Mutating a nanobody against a cyclic nucleotide-binding domain

A phenylalanine on a helix near the N-terminus marks this site on the target, a cyclic nucleotide-binding domain-containing protein from Fodinibius sp. Isoleucines and a glycine lie nearby, along with polar and acidic side chains. The structures here are models, and every verdict on binding is a prediction drawn from them, not a measurement.

Target sequence: METTIERVIFLQGIELFEDISSEQLAHLAGITKSFSADAGQSLFKEGDRSQSMFILINGNVHLLRDGELRKELTESVAIGVWGFFDGEERLMSATCKEESHFLVIDRIDFYDLLEDRVQLSQGLLKYFVKRIRKLTELSDAVV

Starting nanobody: DVQLVESGGGLVQPGGSLRLSCAASESIFSNNTMAWYRQGPGEQRELVAVIFSNGKTNYADSVKGRFTISRDNAKNMVYLLMSNLRPEDTAVYYCNRFKMEPWGQGTQVTVSS

Predicted structure:
Amino acid sequence: METTIERVIFLQGIELFEDISSEQLAHLAGITKSFSADAGQSLFKEGDRSQSMFILINGNVHLLRDGELRKELTESVAIGVWGFFDGEERLMSATCKEESHFLVIDRIDFYDLLEDRVQLSQGLLKYFVKRIRKLTELSDAVV
Amino acid sequence: DVQLVESGGGLVQPGGSLRLSCAASESIFSNNTMAWYRQGPGEQRELVAVIFSNGKTNYADSVKGRFTISRDNAKNMVYLLMSNLRPEDTAVYYCNRFKMEPWGQGTQVTVSS
Repeated sequence: METTIERVIFLQGIELFEDISSEQLAHLAGITKSFSADAGQSLFKEGDRSQSMFILINGNVHLLRDGELRKELTESVAIGVWGFFDGEERLMSATCKEESHFLVIDRIDFYDLLEDRVQLSQGLLKYFVKRIRKLTELSDAVV
Repeated sequence: DVQLVESGGGLVQPGGSLRLSCAASESIFSNNTMAWYRQGPGEQRELVAVIFSNGKTNYADSVKGRFTISRDNAKNMVYLLMSNLRPEDTAVYYCNRFKMEPWGQGTQVTVSS
């Protein structure tokens, strides 16, 4: 089990959290839970309720839709982000292709934390705005 | 079936430098976040530095500015360049996937006058 300091050091490298200070990440680290899955184990299936977000530490996760592989995730990355924030159903199934290790954030715990820490919300909004700007620039560049 | 070998340790005087190397099998190394840990006498193993598969790095506060972690994805190697070494850096240093067991044999670093 990682210490809070180890989790903060790791979380600082996750793109979703890049605009969140170390102080606020310490609070986020406090609500994370360790989780390990075996090869072949399902994290969630298409149509499931989005109740948590998984942050891949090490391993290999396949995202599938309609039984077809859409993405292979091997880098440390947050998984299940979209439905986690808007409360919609999972758009894809996520299956581990090898033994994989995660930090897990429950949606309920996350929103409880946001109510107390506006700086977390500000950091997330900044990240999402930056992502939207990048997508817009790519669209303009095509034109 | 251990495919993880640390090397490069030794005895060095305070203020000195060492470069640690870690050879890992492809199954341990490929696409994984890699880390250096250390364990001093009578202490628990602690995280020193992390390097993500995309090359991004983070460090424990105690070594920030003095240690540099790097990786060579073509050779499945991880390195730790340690500068301005202090007696409190004396430990066995381990390389591994972040938060994974089992551990290699490690490499001893001793900083002493």

Numbering runs sequentially along each chain, without an antibody scheme. Each round mutates the working design, the best binder so far, and is compared with it. Both chains start with an N58, so its owner is always stated.

Round 1. R97H and F98Y, both in CDR3, underperform badly in silico. Binder R97 only grazes target N58, while F98 rests against target F10 and I57 and hydrogen-bonds to target N58 through its backbone. The variant has no reliable pose. A tyrosine hydroxyl may be hard to accommodate beside those nonpolar residues, but losing the arginine could also matter.

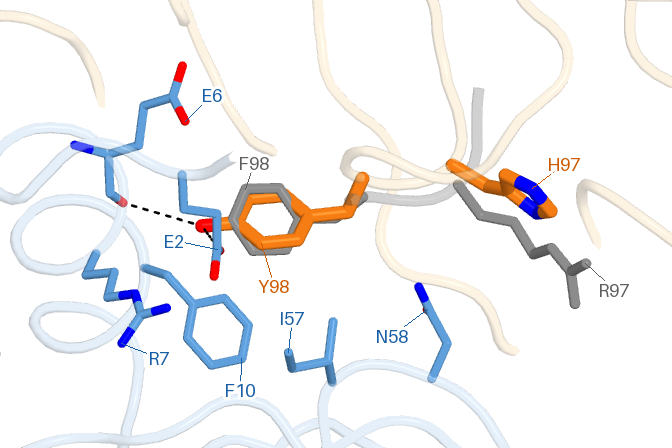
F98Y and R97H near target F10, I57 and N58, with old side chains in gray, new ones in orange and target residues in blue. The close-ups each come from a single predicted structure, whose polar contacts are dashed; the text counts only contacts that most of the models share.

Round 2. T33I in CDR1, paired with F98Y, comes out behind in the prediction. Binder T33 hydrogen-bonds to target S76 and, through its backbone, to target N58. Isoleucine removes the hydroxyl and adds bulk, while tyrosine again brings a polar tip toward target F10 and I57. The model cannot place this variant with confidence, so neither explanation can be checked.

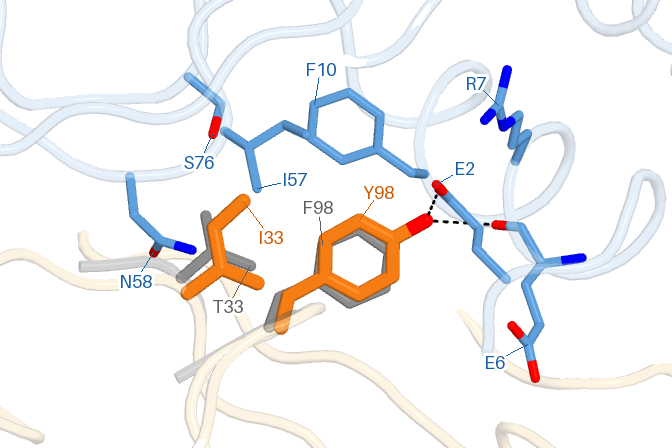
F98Y and T33I with target F10, I57, N58 and S76.

Round 3. K56R in CDR2 and R97Y in CDR3 are predicted to be damaging. Binder K56 lies against target G13, and R97 has just a glancing contact with target N58. Arginine keeps the charge at 56, whereas tyrosine removes it at 97. No dependable pose emerges, and these modest contacts do not explain the loss.

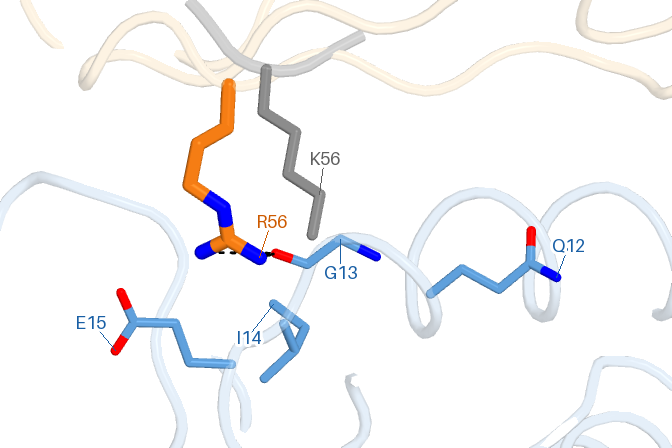
K56R beside target Q12, G13, I14 and E15.

Round 4. With N32L in CDR1 and M100Y in CDR3, the binder underperforms in silico. Its N32 sits against target N58 and hydrogen-bonds to the backbone of target G59, a bond that a leucine side chain cannot make. Tyrosine puts a rigid ring where flexible M100 meets target H101. Either could be costly, and the variant's placement is uncertain.

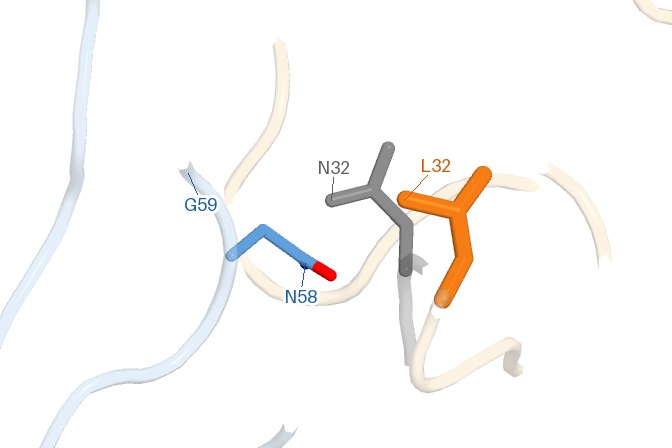
N32L beside target N58 and G59.

Round 5. The prediction puts N32T with F98Y behind the working design. Threonine is polar but may not reach the target G59 backbone as binder N32 does, and no trustworthy pose is available to tell. F98Y has now lost ground with three different partners, which casts suspicion on it without isolating it. The starting sequence remains the working design.

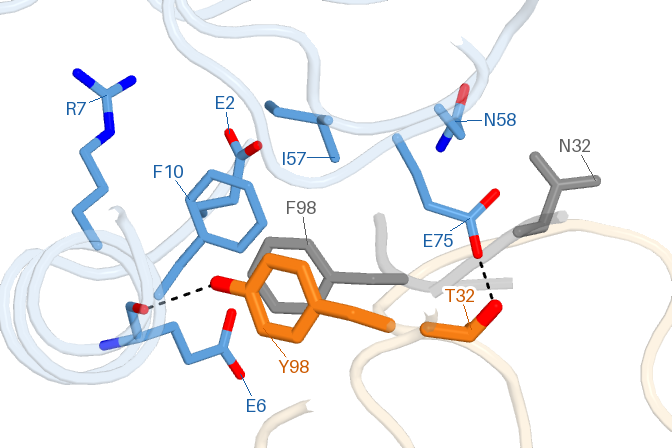
F98Y and N32T with target F10, I57, N58 and E75.

Round 6. K56N with F98T is predicted to be severely damaging. Asparagine shortens and neutralizes the binder side chain that meets target G13. Threonine offers much less nonpolar surface than the ring that covers target F10 and I57. Lost packing is a plausible cause, though the model finds no convincing pose.

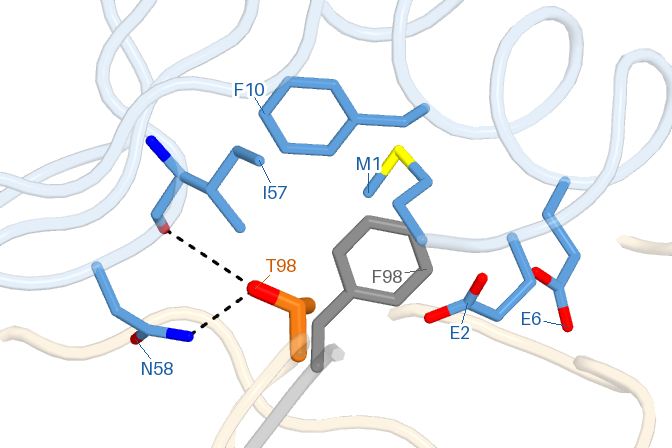
F98T near target F10, I57 and N58.

Round 7. T57A in CDR2 and F98L in CDR3 come out ahead in the prediction. Binder position 57 has no lasting target contact before or after. L98 retains the packing on target F10 and I57 and the backbone hydrogen bond to target N58, so those contacts need no aromatic ring. Binder V50 now meets target I9, binder N58 meets target Q12, and binder M100 meets target N58. Binder N32 gives up its packing on target N58, and T33 its backbone bond to it. Leucine may let the surfaces settle together better, although T57A could contribute indirectly. Both mutations enter the working design.

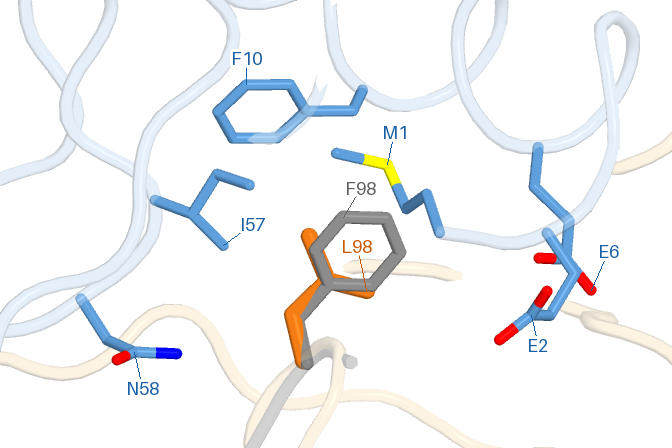
F98L near target F10, I57 and N58.

Round 8. F52Y and S53T, neighbors in CDR2, underperform in silico. Binder F52 lies across target F10, G13 and S76. Y52 hydrogen-bonds to the backbone of F10 and G13 but no longer packs on F10, while T53 turns a faint contact with target E75 into packing. Binder K56 loses both its contact with target G13 and a hydrogen bond to the target Q12 backbone, and binder N58 comes off target I9. The new bonds apparently do not make up for these losses.

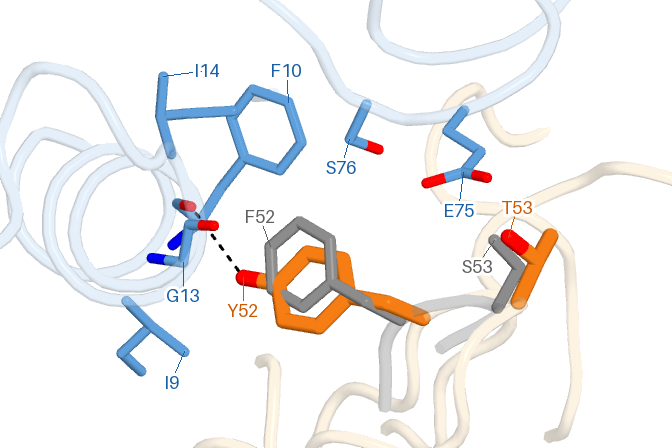
F52Y and S53T with target F10, G13, E75 and S76.

Round 9. N31Y in CDR1 and Y59M in CDR2 are predicted to be tolerated, with essentially no change. Binder N31 only brushes target T74 and E75, whereas Y31 settles against T74. Position 59 skims target I9 with either side chain. Binder N32 and T33 recover their contacts with target N58, but L98 loses its backbone bond to it. The exchanges seem to cancel, and neither mutation is carried forward.

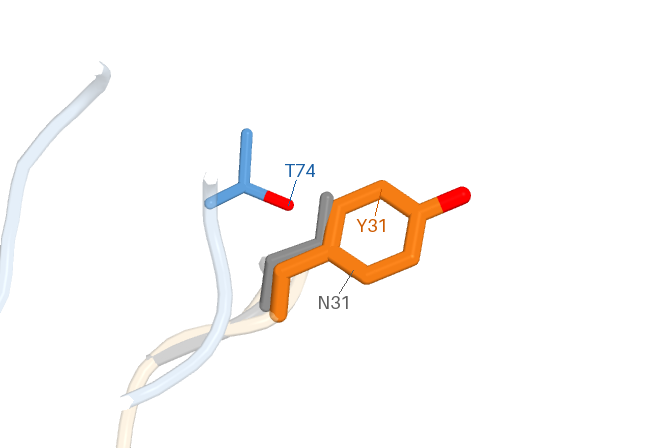
N31Y beside target T74.

Round 10. F52L with L98T falls far behind in the prediction. Both binder positions bear on target F10, with F52 also covering target G13 and S76, and L98 covering target I57. Shrinking both probably leaves this patch poorly covered, and threonine adds polarity too. The variant cannot be positioned reliably.

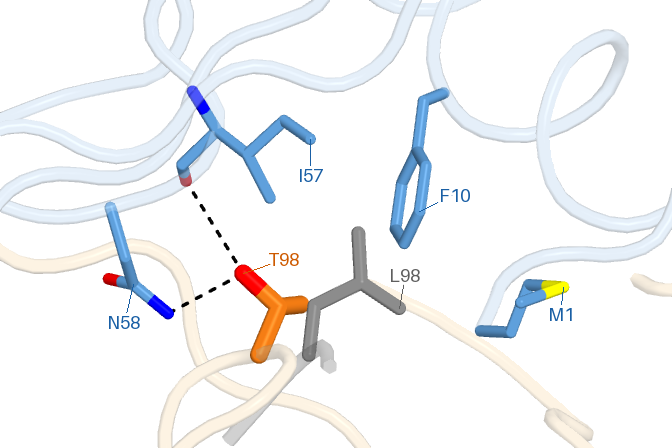
L98T near target M1, F10, I57 and N58.

Round 11. Pairing F52L with L98Y is also predicted to be severely damaging. Binder position 98 grows this time, yet the pose is again unresolved, so extra bulk there does not offset a smaller residue at 52. Tyrosine may be a poor match for target F10 and I57, but the shared F52L could account for both this result and the previous one.

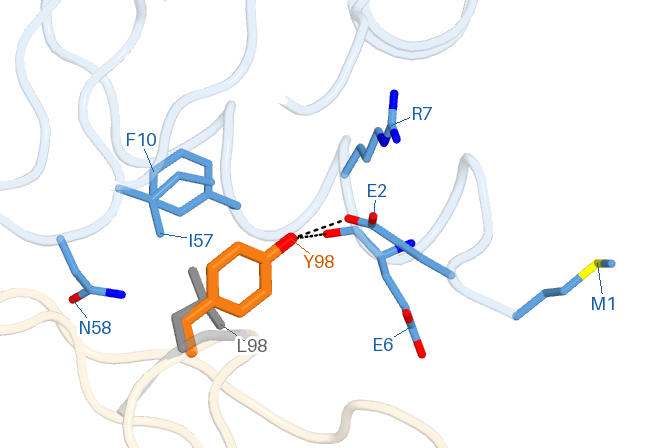
L98Y near target F10, I57 and N58.

Round 12. F52Y with S53G underperforms in silico. Binder Y52 keeps the packing on target F10, G13 and S76 and adds hydrogen bonds to the backbone of target I9, F10 and G13. G53 loses serine's light touch on target E75. The contacts alone do not explain the decline. Stripping water from the hydroxyl may cost more than its bonds return, which would also fit round 8, but position 53 changes in both rounds.

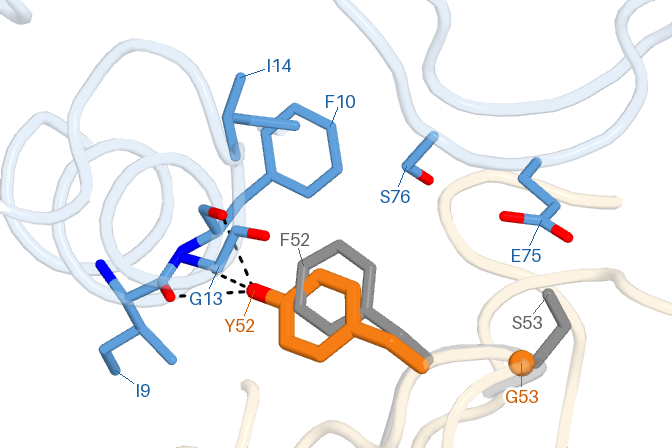
F52Y and S53G with target I9, F10, G13, E75 and S76.

Round 13. T33V in CDR1 and N58G in CDR2 outperform the working design by a wide margin in silico. Binder V33 gives up threonine's hydrogen bond to target S76 and only grazes S76 and F10. Binder N58 packs on target I9 and Q12 and bonds to the I9 backbone, whereas G58 scarcely reaches either. The pose shifts: binder F52 adds target I14, N31 meets target E75, and K56 forms a salt bridge with target E18. Binder K56 loses its bond to the target Q12 backbone, and M100 leaves target N58. Removing the side chain at binder position 58 may make room for a better fit, though valine's share cannot be separated. Both mutations join the working design.

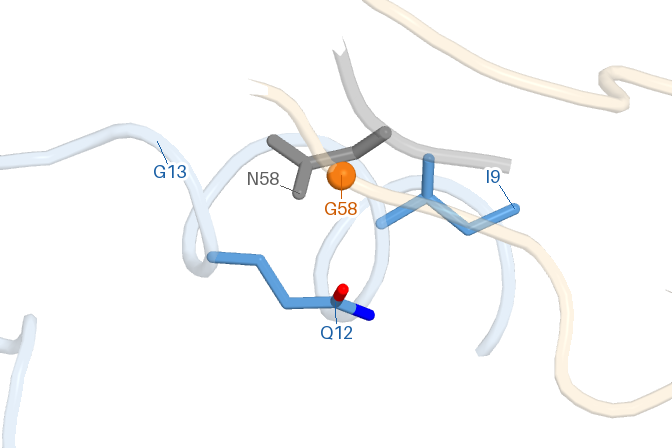
Binder N58G beside target I9, Q12 and G13.

Round 14. V33L and G58L are predicted to be highly damaging. Both enlarge binder residues that make only light contact, V33 with target F10 and S76 and G58 with target I9 and Q12. No credible pose results. Crowding is a reasonable inference, consistent with the larger isoleucine at 33 in round 2, and a light contact need not mean there is space to fill.

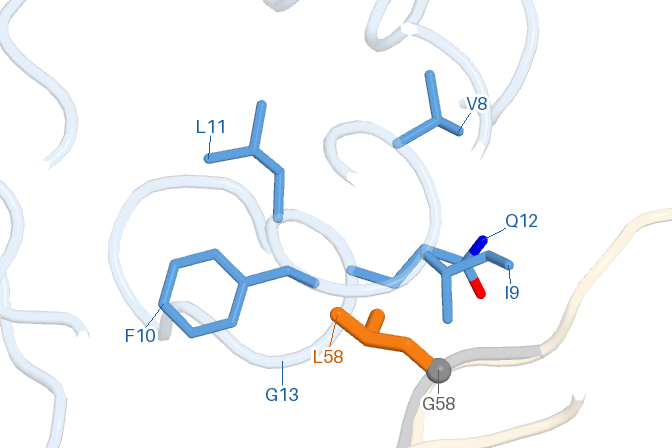
G58L laid onto the earlier design's pose, beside target I9, Q12 and G13.

Round 15. F52G with L98V comes out far behind in the prediction. Glycine erases the binder's ring contacts with target F10, G13, I14 and S76. V98 keeps target I57 and picks up target M1 but loses F10. Binder V33 moves against target S76, and N31 leaves target E75. Neither mutated position now covers F10, which likely contributes to the drop.

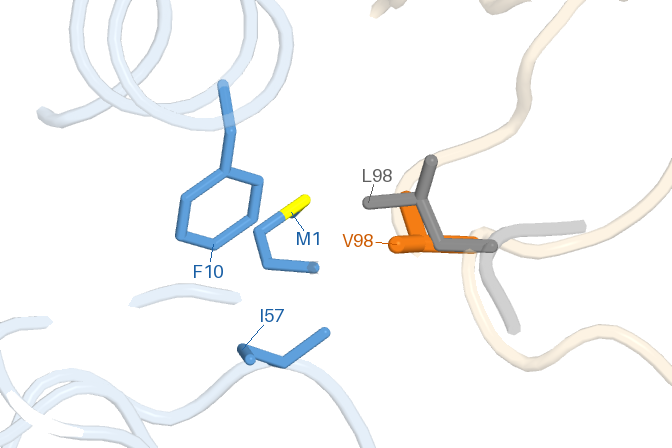
L98V near target M1, F10 and I57.

Round 16. F52L with L98N underperforms heavily in silico. Binder L52 still meets target F10, G13 and S76 but misses I14. N98 trades packing on target F10 and I57 for a hydrogen bond to the target M1 backbone. Binder K99 gains salt bridges with target E2 and E6, while N31 and S53 lose their contacts with target E75. The new polar contacts appear to be a poor substitute for nonpolar packing.

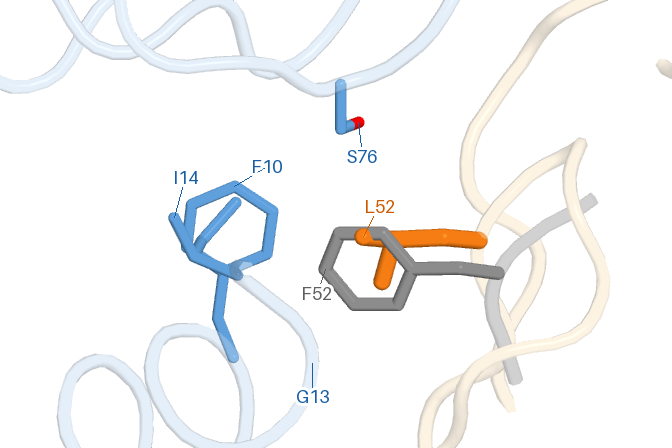
F52L with target F10, G13, I14 and S76.

The best design overall comes from round 13 and carries T33V, T57A, N58G and F98L. It is predicted to be far better than the start, and its interface is modeled with confidence.

Final nanobody: DVQLVESGGGLVQPGGSLRLSCAASESIFSNNVMAWYRQGPGEQRELVAVIFSNGKAGYADSVKGRFTISRDNAKNMVYLLMSNLRPEDTAVYYCNRLKMEPWGQGTQVTVSS

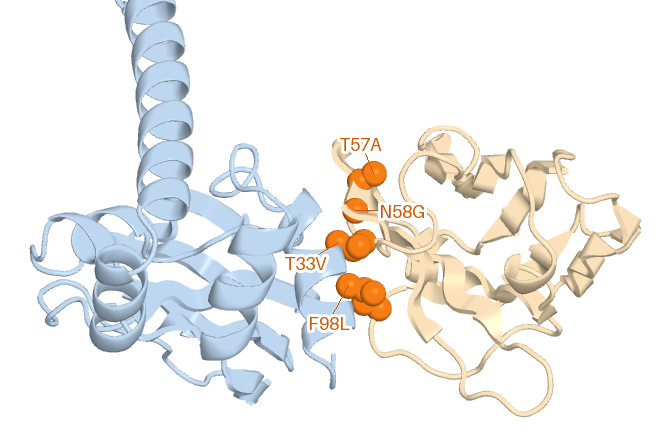
The final complex, with the target in pale blue, the binder in pale orange and side chains that differ from the start as orange spheres.

The predictions favor a binder that covers target F10 with two nonpolar side chains: phenylalanine at 52, which also spans target G13, I14 and S76, and leucine at 98, which also reaches target I57. Binder L47, V50 and A60 extend this nonpolar surface over target I9. Glycine at binder position 58 and valine at 33 are favored together, probably because they leave room for a close approach.

Polar contacts surround this core. Binder K56 pairs with target E18, S53 hydrogen-bonds to target E75, K64 to target S22, and the Y59 backbone to target Q12. Binder positions 31 and 59 appear to allow some change.

The predictions disfavor tyrosine, leucine or glycine at 52, polar or smaller residues at 98, and added bulk at 33 and 58. Every mutation comes in a pair, so these are patterns rather than isolated effects. Across them, the models favor close nonpolar packing around target F10 over additional hydrogen bonds.